# Nanobody variants against an archaeal ferredoxin-type protein

The starting design was a 126-residue nanobody set against a largely loop-built face of a 4Fe-4S ferredoxin-type domain-containing protein from a Candidatus Bathyarchaeota archaeon. All structures and binding effects here came from computational prediction, not measurement.

Target sequence: MTSEKSYILTEKCKRCEVCPPIQACPSKAFYRFDPDYPPVVDLEMCLGCGTCVETCPHKAVILKKPA

Starting nanobody: QVQLVESGGGLVQAGDSLRLSCAASGRTSSRSFMGWFRQALGKEREFVAVIDVRLGPTYYTDSVKGRFTISRDNAKNTVYLQMNSLKPEDTAVYYCARPDPDSTGYLSSEKNVDYWGQGTQVTVSS

Here is the predicted structure of the unmutated complex.
């Protein structure tokens, strides 16, 4: 049974200077190339715990099943 | 600890291509990034390209998009920078870099680089 993973809604992401999901993710599944870009989610490292959904103040992170 | 050794630099004409190589030795983590920075004479070192060597995503500075390609050969612990359509403004010392895989900062920032190579000179004459 495939568990849900974190995905970024780029249209909602405000590219915050400090990204709360990057700070809070227990498996460090989020990383960022550049200030002008949203973070990348490493789906292999993501535990599906939902912490990032709650910590993003702009609701730019959702849980869904991978394709 | 990690050692990075660049090769492939040289003197070429505008419009030519070069491929730089960076061989990594030493222990790597499960998530690993490798990248290239460059420093032209009298300028600060600037970001060029980075790759997530495990998953493949890449990112480039705007001035090289469409001309430079970063790639990997994980069996050799090596990354490459294919530089096409070279211009005189690409003249610089090119440094291989390994960003801290656990940093919360930006992979395009030299402040988050753990290890640097010694650099290889690329000179593009008009």
């Amino acid at each position: 049974m495939t568990s849900e993973k974190s995905y970024i809604l780029t249209e909602k992401c405000k590219r915050c200077e400090v990204c709360p999901p990057i700070q809070a993710c227990p498996s460090k599944a989020f990383y960022r190339f550049d200030p002008d870009y949203p973070p990348v989610v490493d789906l292999e490292m993501c535990l599906g715990c939902g912490t990032c959904v709650e910590t993003c103040p702009h609701k730019a992170v959702i849980l869904k099943k991978p394709a | 600890q990690v050692q990075l050794v660049e090769s492939g630099g040289g003197l070429v004409q505008a419009g030519d291509s070069l491929r730089l190589s960076c061989a990594a030795s030493g222990r790597t983590s499960s998530r690993s990034f490798m990248g290239w920075f460059r420093q032209a004479l009298g300028k600060e070192r600037e970001f060029v390209a980075v790759i997530d060597v495990r998953l493949g995503p890449t990112y480039y500075t705007d001035s090289v998009k469409g001309r430079f390609t970063i790639s990997r050969d994980n069996a050799k612990n090596t990354v490459y920078l294919q530089m096409n359509s070279l211009k005189p403004e690409d003249t610089a010392v090119y440094y291989c870099a390994r960003p801290d895989p656990d940093s919360t900062g930006y992979l395009s920032s030299e402040k988050n680089v753990d290890y640097w190579g010694q650099g290889t000179q690329v000179t593009v004459s008009s």

Numbering is sequential along each chain, not by an antibody scheme. The binder's CDR1 lay against target Y31, while CDR2 reached from target F33 to the acidic D42 and E44. In CDR3, L107 and S108 paired their backbone with that of target R32 and F33. Each variant was made from, and compared with, the best design so far, called the incumbent.

## 1. Positions 33, 52 and 107

The first variant changed F to L at position 33, D to Y at 52 and L to Y at 107. All three original residues touched target Y31, D52 with a hydrogen bond. It was predicted to bind much more weakly and could not be placed reliably. Remodelling so much around one tyrosine may have spoiled the fit.

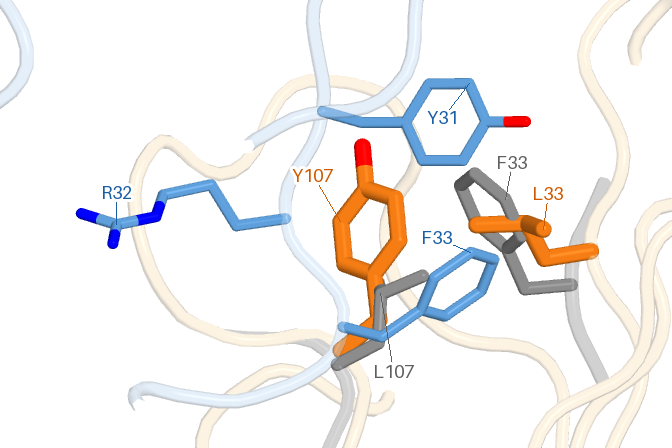
L to Y at 107 and F to L at 33 near target Y31, R32 and F33, with old side chains gray, new ones orange and target residues blue. Here and below, any dashes link polar atoms that lie close in one sampled model; a bond that most other predictions lack is treated as absent in the text.

## 2. Positions 31, 55 and 106

The swaps were R to S at position 31, L to T at 55 and Y to E at 106. R31 had hydrogen-bonded to the target's K28 backbone, L55 had rested against target D42 and E44, and Y106 had covered target R32 through P35. Predicted binding weakened sharply, leaving the pose uncertain. Each replacement was smaller, so lost contact surface was a plausible cause.

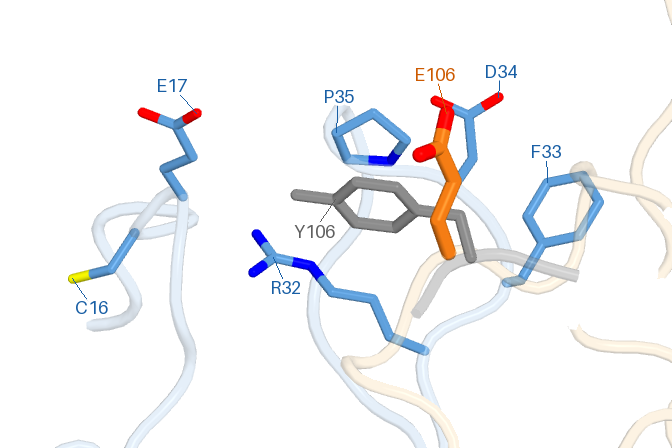
Y to E at 106 beside target E17 and R32 through P35.

## 3. Positions 31, 57 and 104

This variant carried R to Y at position 31, P to Y at 57 and T to I at 104. On the target, R31 had touched K28, Y31 and M45, P57 had met F33, and T104 had touched I22 and hydrogen-bonded to Q23. It was predicted to bind more weakly. No dependable pose emerged, though losing the original hydrogen-bonding groups may have contributed.

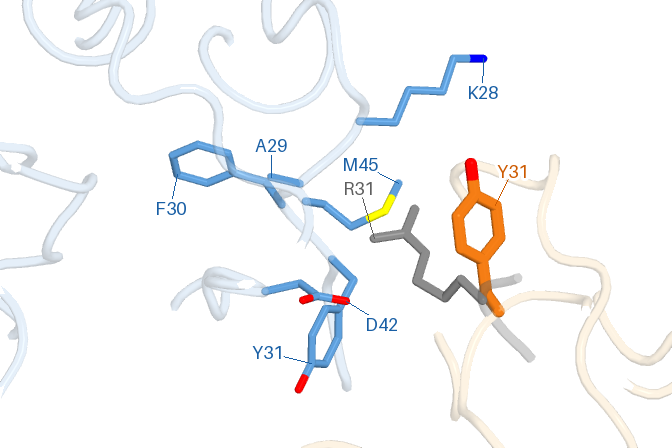
R to Y at 31 near target K28, Y31 and M45.

## 4. Positions 55 and 59

Swaps of L to Y at position 55 and Y to K at 59 replaced the leucine beside target D42 and E44 and the ring against target F33, D34 and Y37. The pair was predicted to weaken binding greatly, and the model could not settle on a complex. Lysine might complement target D34, but perhaps suited its aromatic neighbours poorly.

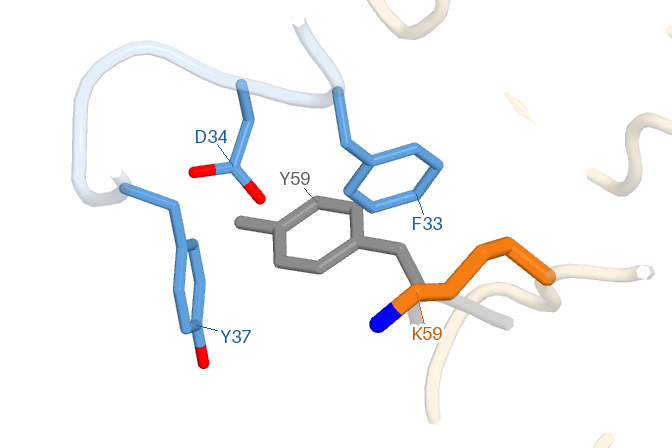
Y to K at 59 near target F33, D34 and Y37.

## 5. Positions 59, 102 and 106

Here the swaps were Y to M at position 59, D to S at 102 and Y to V at 106. The tyrosines had both contacted target F33 and D34, and D102 had formed a salt bridge with target K28. Weaker binding was predicted, with no trustworthy placement. Giving up both rings and a charge pair may have been too much at once.

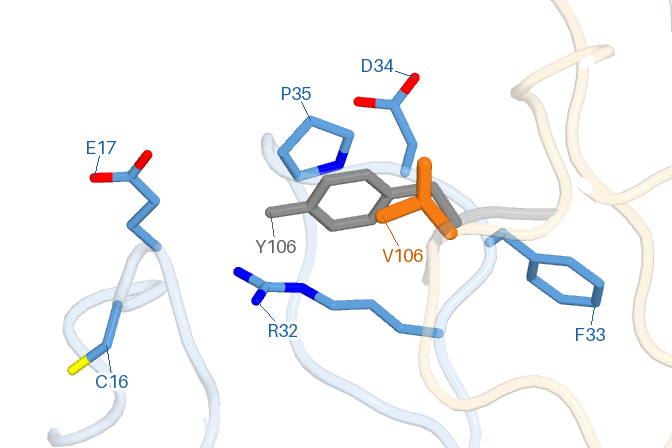
Y to V at 106 beside target E17 and R32 through P35.

## 6. Positions 105, 107 and 108

CDR3 received G to M at position 105, L to E at 107 and S to K at 108. G105 had grazed target R32, L107 had lain against target Y31 and F33, and S108 had hydrogen-bonded to target F33 and D34. The variant was predicted to bind far more weakly, and its position was unresolved. Charges at this close-fitting backbone pairing were probably costly to bury.

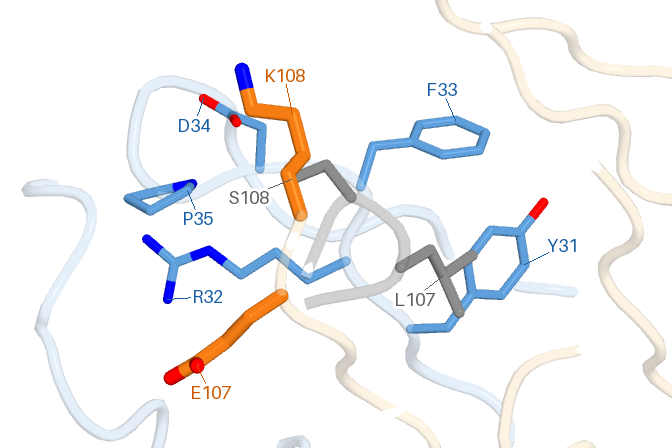
S to K at 108 and L to E at 107, overlaid on the incumbent's pose near target Y31 through P35.

## 7. Positions 31, 102 and 105

The next variant combined R to W at position 31, D to R at 102 and G to F at 105. R31 and D102 had engaged target K28, while G105 had only brushed target R32. Binding was predicted to be much weaker, with no reliable complex. Arginine facing the target's lysine, or crowding by the new rings, could have been responsible.

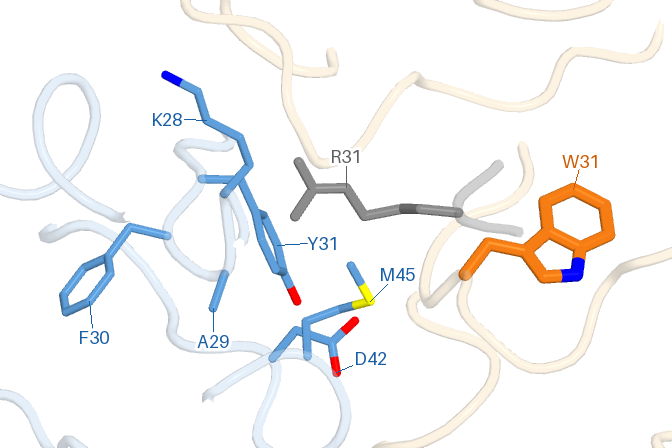
W replacing R at 31 near target K28, Y31 and M45.

## 8. Positions 57 and 106

The swaps were P to L at position 57 and Y to F at 106. P57 had touched target F33, and Y106 had hydrogen-bonded to the target's E17 backbone while covering R32 through P35. This variant was predicted to bind more tightly and became the incumbent, carrying both swaps forward.

L57 still met target F33. F106 lost the hydrogen bond but stayed against target R32, D34 and P35, suggesting that the ring mattered more than its hydroxyl. Leucine may have fitted the target's phenylalanine better, but neither swap was tested alone.

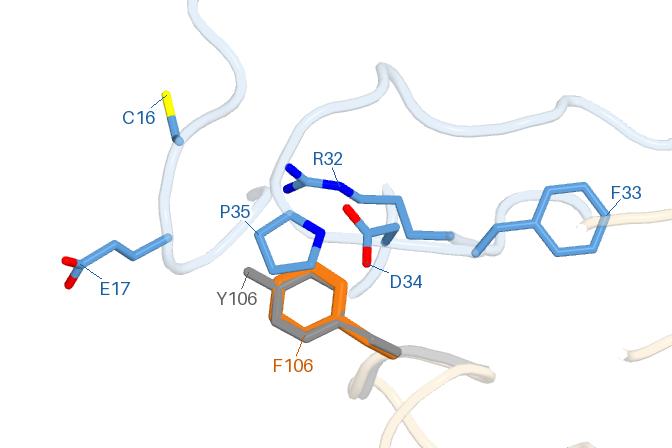
Y to F at 106 beside target E17 and R32 through P35.

## 9. Positions 32, 59 and 99

This variant introduced S to N at position 32, Y to L at 59 and P to Y at 99. Only Y59 had made steady contact, touching target F33, D34 and Y37 and hydrogen-bonding to D34. The set was predicted to strengthen binding, and all three swaps entered the incumbent.

L59 kept those neighbours without the hydrogen bond, and binder N32 and Y99 made no lasting contact. Binder R31 gained a hydrogen bond to the target's F30 backbone, and S108 settled against target D34. A subtle reseating of the loops may explain the gain.

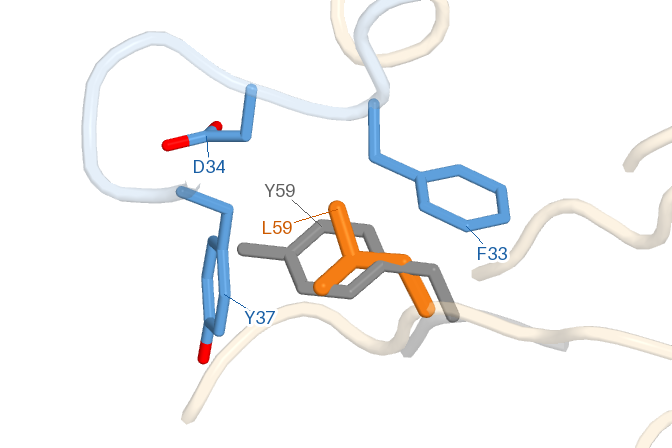
Y to L at 59 near target F33, D34 and Y37.

## 10. Positions 57, 104 and 108

The swaps were L to F at position 57, T to Q at 104 and S to L at 108. On the target, L57 had touched F33 and V40, T104 had touched I22, and S108 had bonded to F33 and D34. Predicted binding fell steeply, and no credible pose remained. Leucine could not supply serine's side-chain hydrogen bonding, and all three larger residues risked crowding.

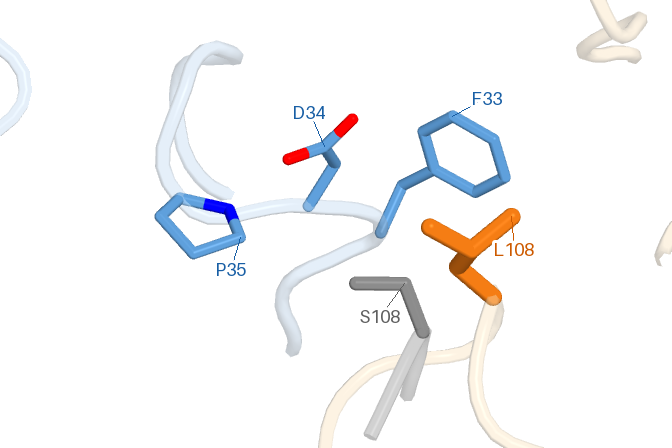
S to L at 108 near target F33, D34 and P35.

## 11. Positions 33, 54 and 59

This variant took F to M at position 33, R to S at 54 and L to I at 59. Binder F33 had met target Y31, R54 had formed salt bridges with target D42 and E44, and L59 had touched target F33, D34 and Y37. It was predicted to bind much more weakly and lacked a dependable pose. Removing the positive charge opposite the acidic patch was one likely cost.

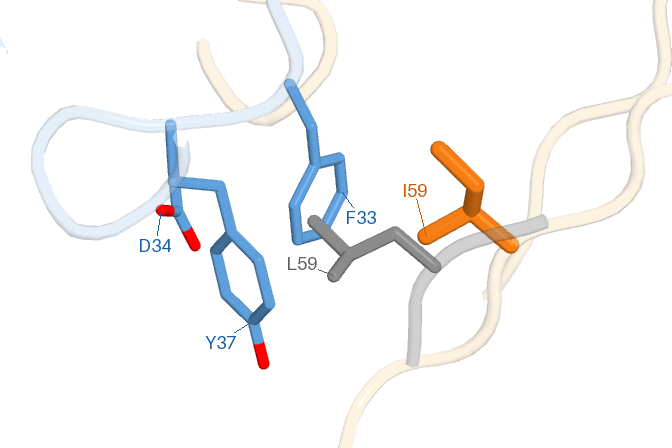
L to I at 59 near target F33, D34 and Y37.

## 12. Positions 33, 52 and 106

Here came F to Y at position 33, D to L at 52 and F to L at 106. The first two residues had held target Y31, and F106 had covered target R32 through P35. The combination was predicted to weaken binding severely, leaving placement unclear. Losing D52's hydrogen bond or the flat ring at 106 could account for this.

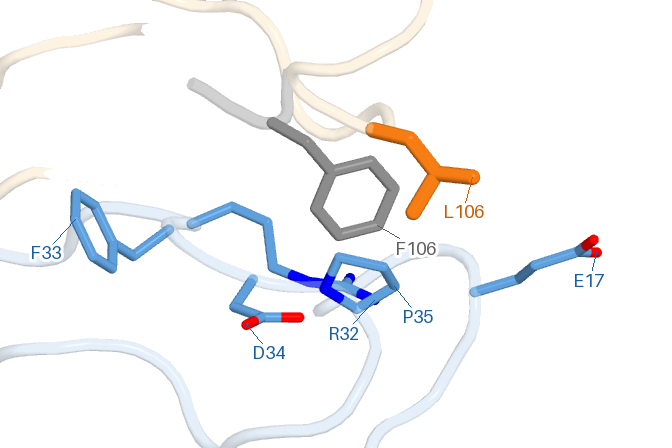
F to L at 106 beside target E17 and R32 through P35.

## 13. Positions 100, 103 and 114

The swaps D to N at position 100, S to V at 103 and D to A at 114 altered CDR3 residues without steady target contact. Tighter binding was predicted, and this variant became the incumbent. The new residues also stayed clear of the target, so contacts did not explain the result. Reduced negative charge near an acidic surface, or a change in loop shape, might have helped.

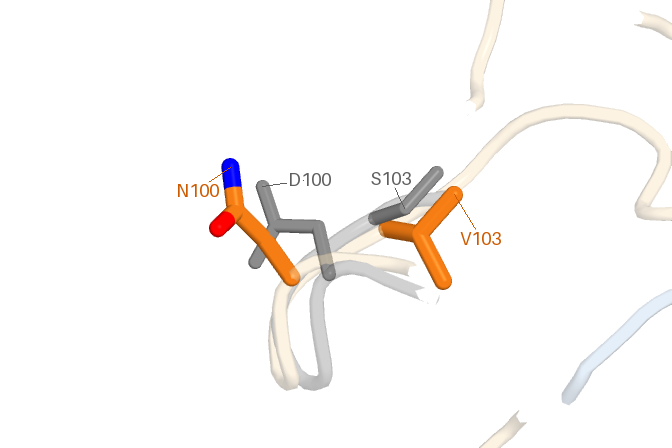
D to N at 100 and S to V at 103, with no target residue close enough to draw.

## 14. Positions 58, 104 and 107

This variant changed T to I at position 58, T to P at 104 and L to W at 107. T58 had skimmed target F33, T104 had touched target I22, and L107 had fitted against target Y31 and F33. It was predicted to bind far more weakly, with no secure pose. Tryptophan's bulk or proline's rigidity may have disturbed CDR3's backbone pairing.

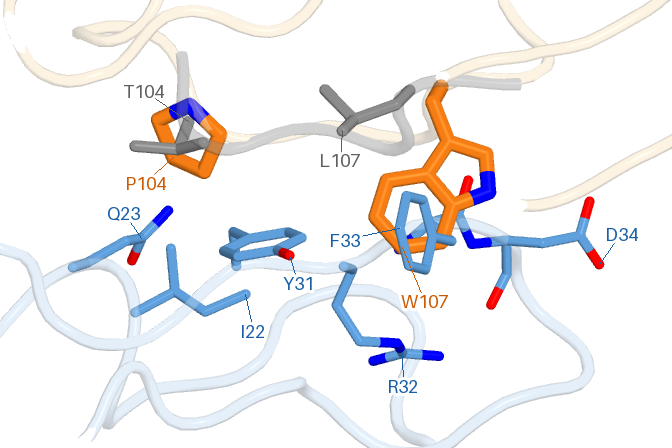
L to W at 107 and T to P at 104, overlaid on the incumbent's pose near target I22, Y31 and F33.

## 15. Positions 33, 57 and 104

The swaps were F to R at position 33, L to Y at 57 and T to V at 104, whose original residues had touched target Y31, F33 and I22, respectively. The variant was predicted to bind more weakly.

Y57 reached target F33 and V40, and V104 added contacts with target K28, Y31 and the R32 backbone. However, binder R33 hardly reached target Y31, D52 stopped resting against it, and R31 lost its bond to target F30. The looser hold around target Y31 may have outweighed the additions.

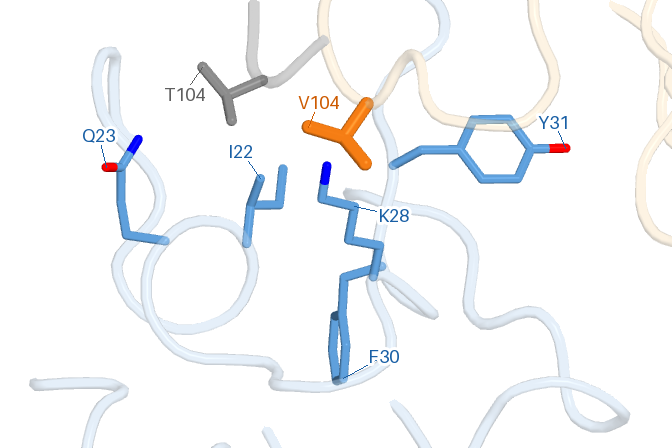
T to V at 104 near target I22, K28 and Y31.

## 16. Positions 57 and 106

This pair was L to F at position 57 and F to E at 106. L57 had touched target F33, and F106 had covered target E17 and R32 through P35. Much weaker binding was predicted.

The pose shifted: F57 touched target F33 and V40, E106 made no steady contact, and binder R31 lost contacts with target K28, F30 and M45. Glutamate was probably a poor substitute for a ring lying between the target's acidic E17 and D34, although F57 may have shared the blame.

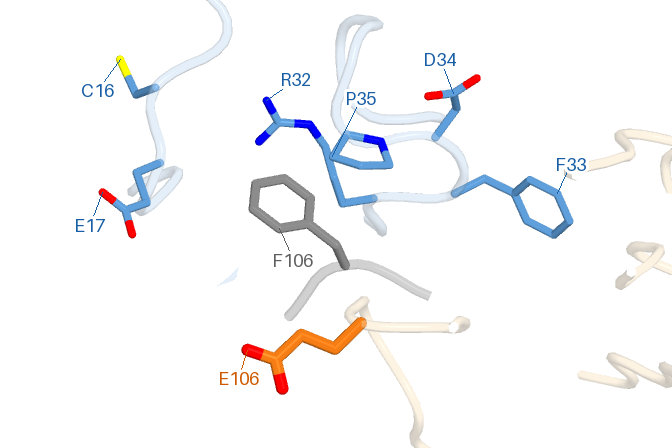
F to E at 106 beside target E17 and R32 through P35.

## 17. Positions 54 and 102

The swaps were R to P at position 54 and D to K at 102. R54 had paired with target D42 and E44, whereas D102 by now only grazed target K28. The variant was predicted to bind far more weakly and could not be positioned with confidence. Losing the salt bridges was a likely cause, though proline could also have distorted CDR2.

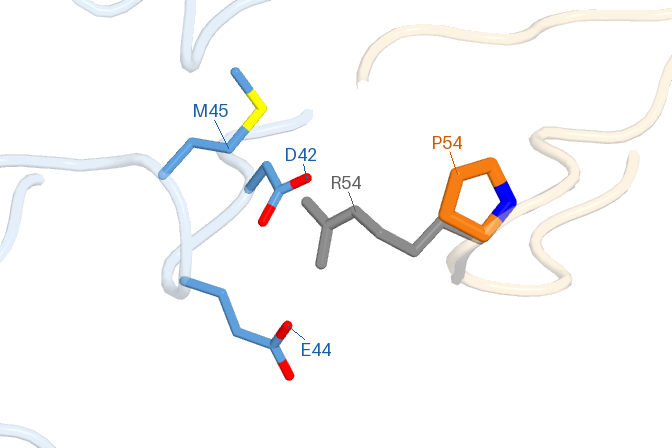
R to P at 54, overlaid on the incumbent's pose near target D42, E44 and M45.

## The best design and what the target wants

The best design was variant 13, which also carried the swaps from variants 8 and 9. It had a confidently modelled interface and was predicted to bind much more tightly than the start.

Final nanobody: QVQLVESGGGLVQAGDSLRLSCAASGRTSSRNFMGWFRQALGKEREFVAVIDVRLGLTLYTDSVKGRFTISRDNAKNTVYLQMNSLKPEDTAVYYCARYNPDVTGFLSSEKNVAYWGQGTQVTVSS

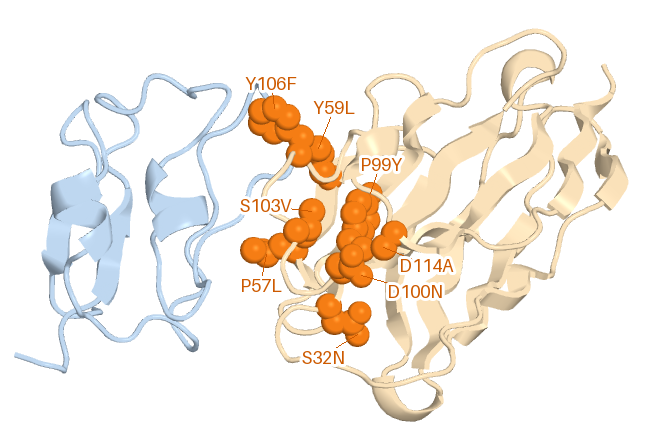
The final complex, with the target pale blue, the binder pale orange and side chains that differ from the start as orange spheres.

The predictions favored a hydrophobic surround for target F33, supplied by binder V50, L57, L59 and L107, with the backbone of L107 and S108 paired to the target's. They favored a small hydrogen-bonding residue at 108 and an aromatic ring at 106 across target R32 through P35. Binder F33 and D52 held target Y31, R31 reached the target's K28 and F30 backbone, and R54 supplied positive charge opposite target D42 and E44.

The predictions disfavored variants with aromatics at 57, non-aromatics at 106, bulk or charge at 107 and 108, or no arginine at 31 or 54. They favored the set of CDR3 swaps outside the contact surface that removed negative charge. Because swaps always came in groups, each single-position preference remains an inference.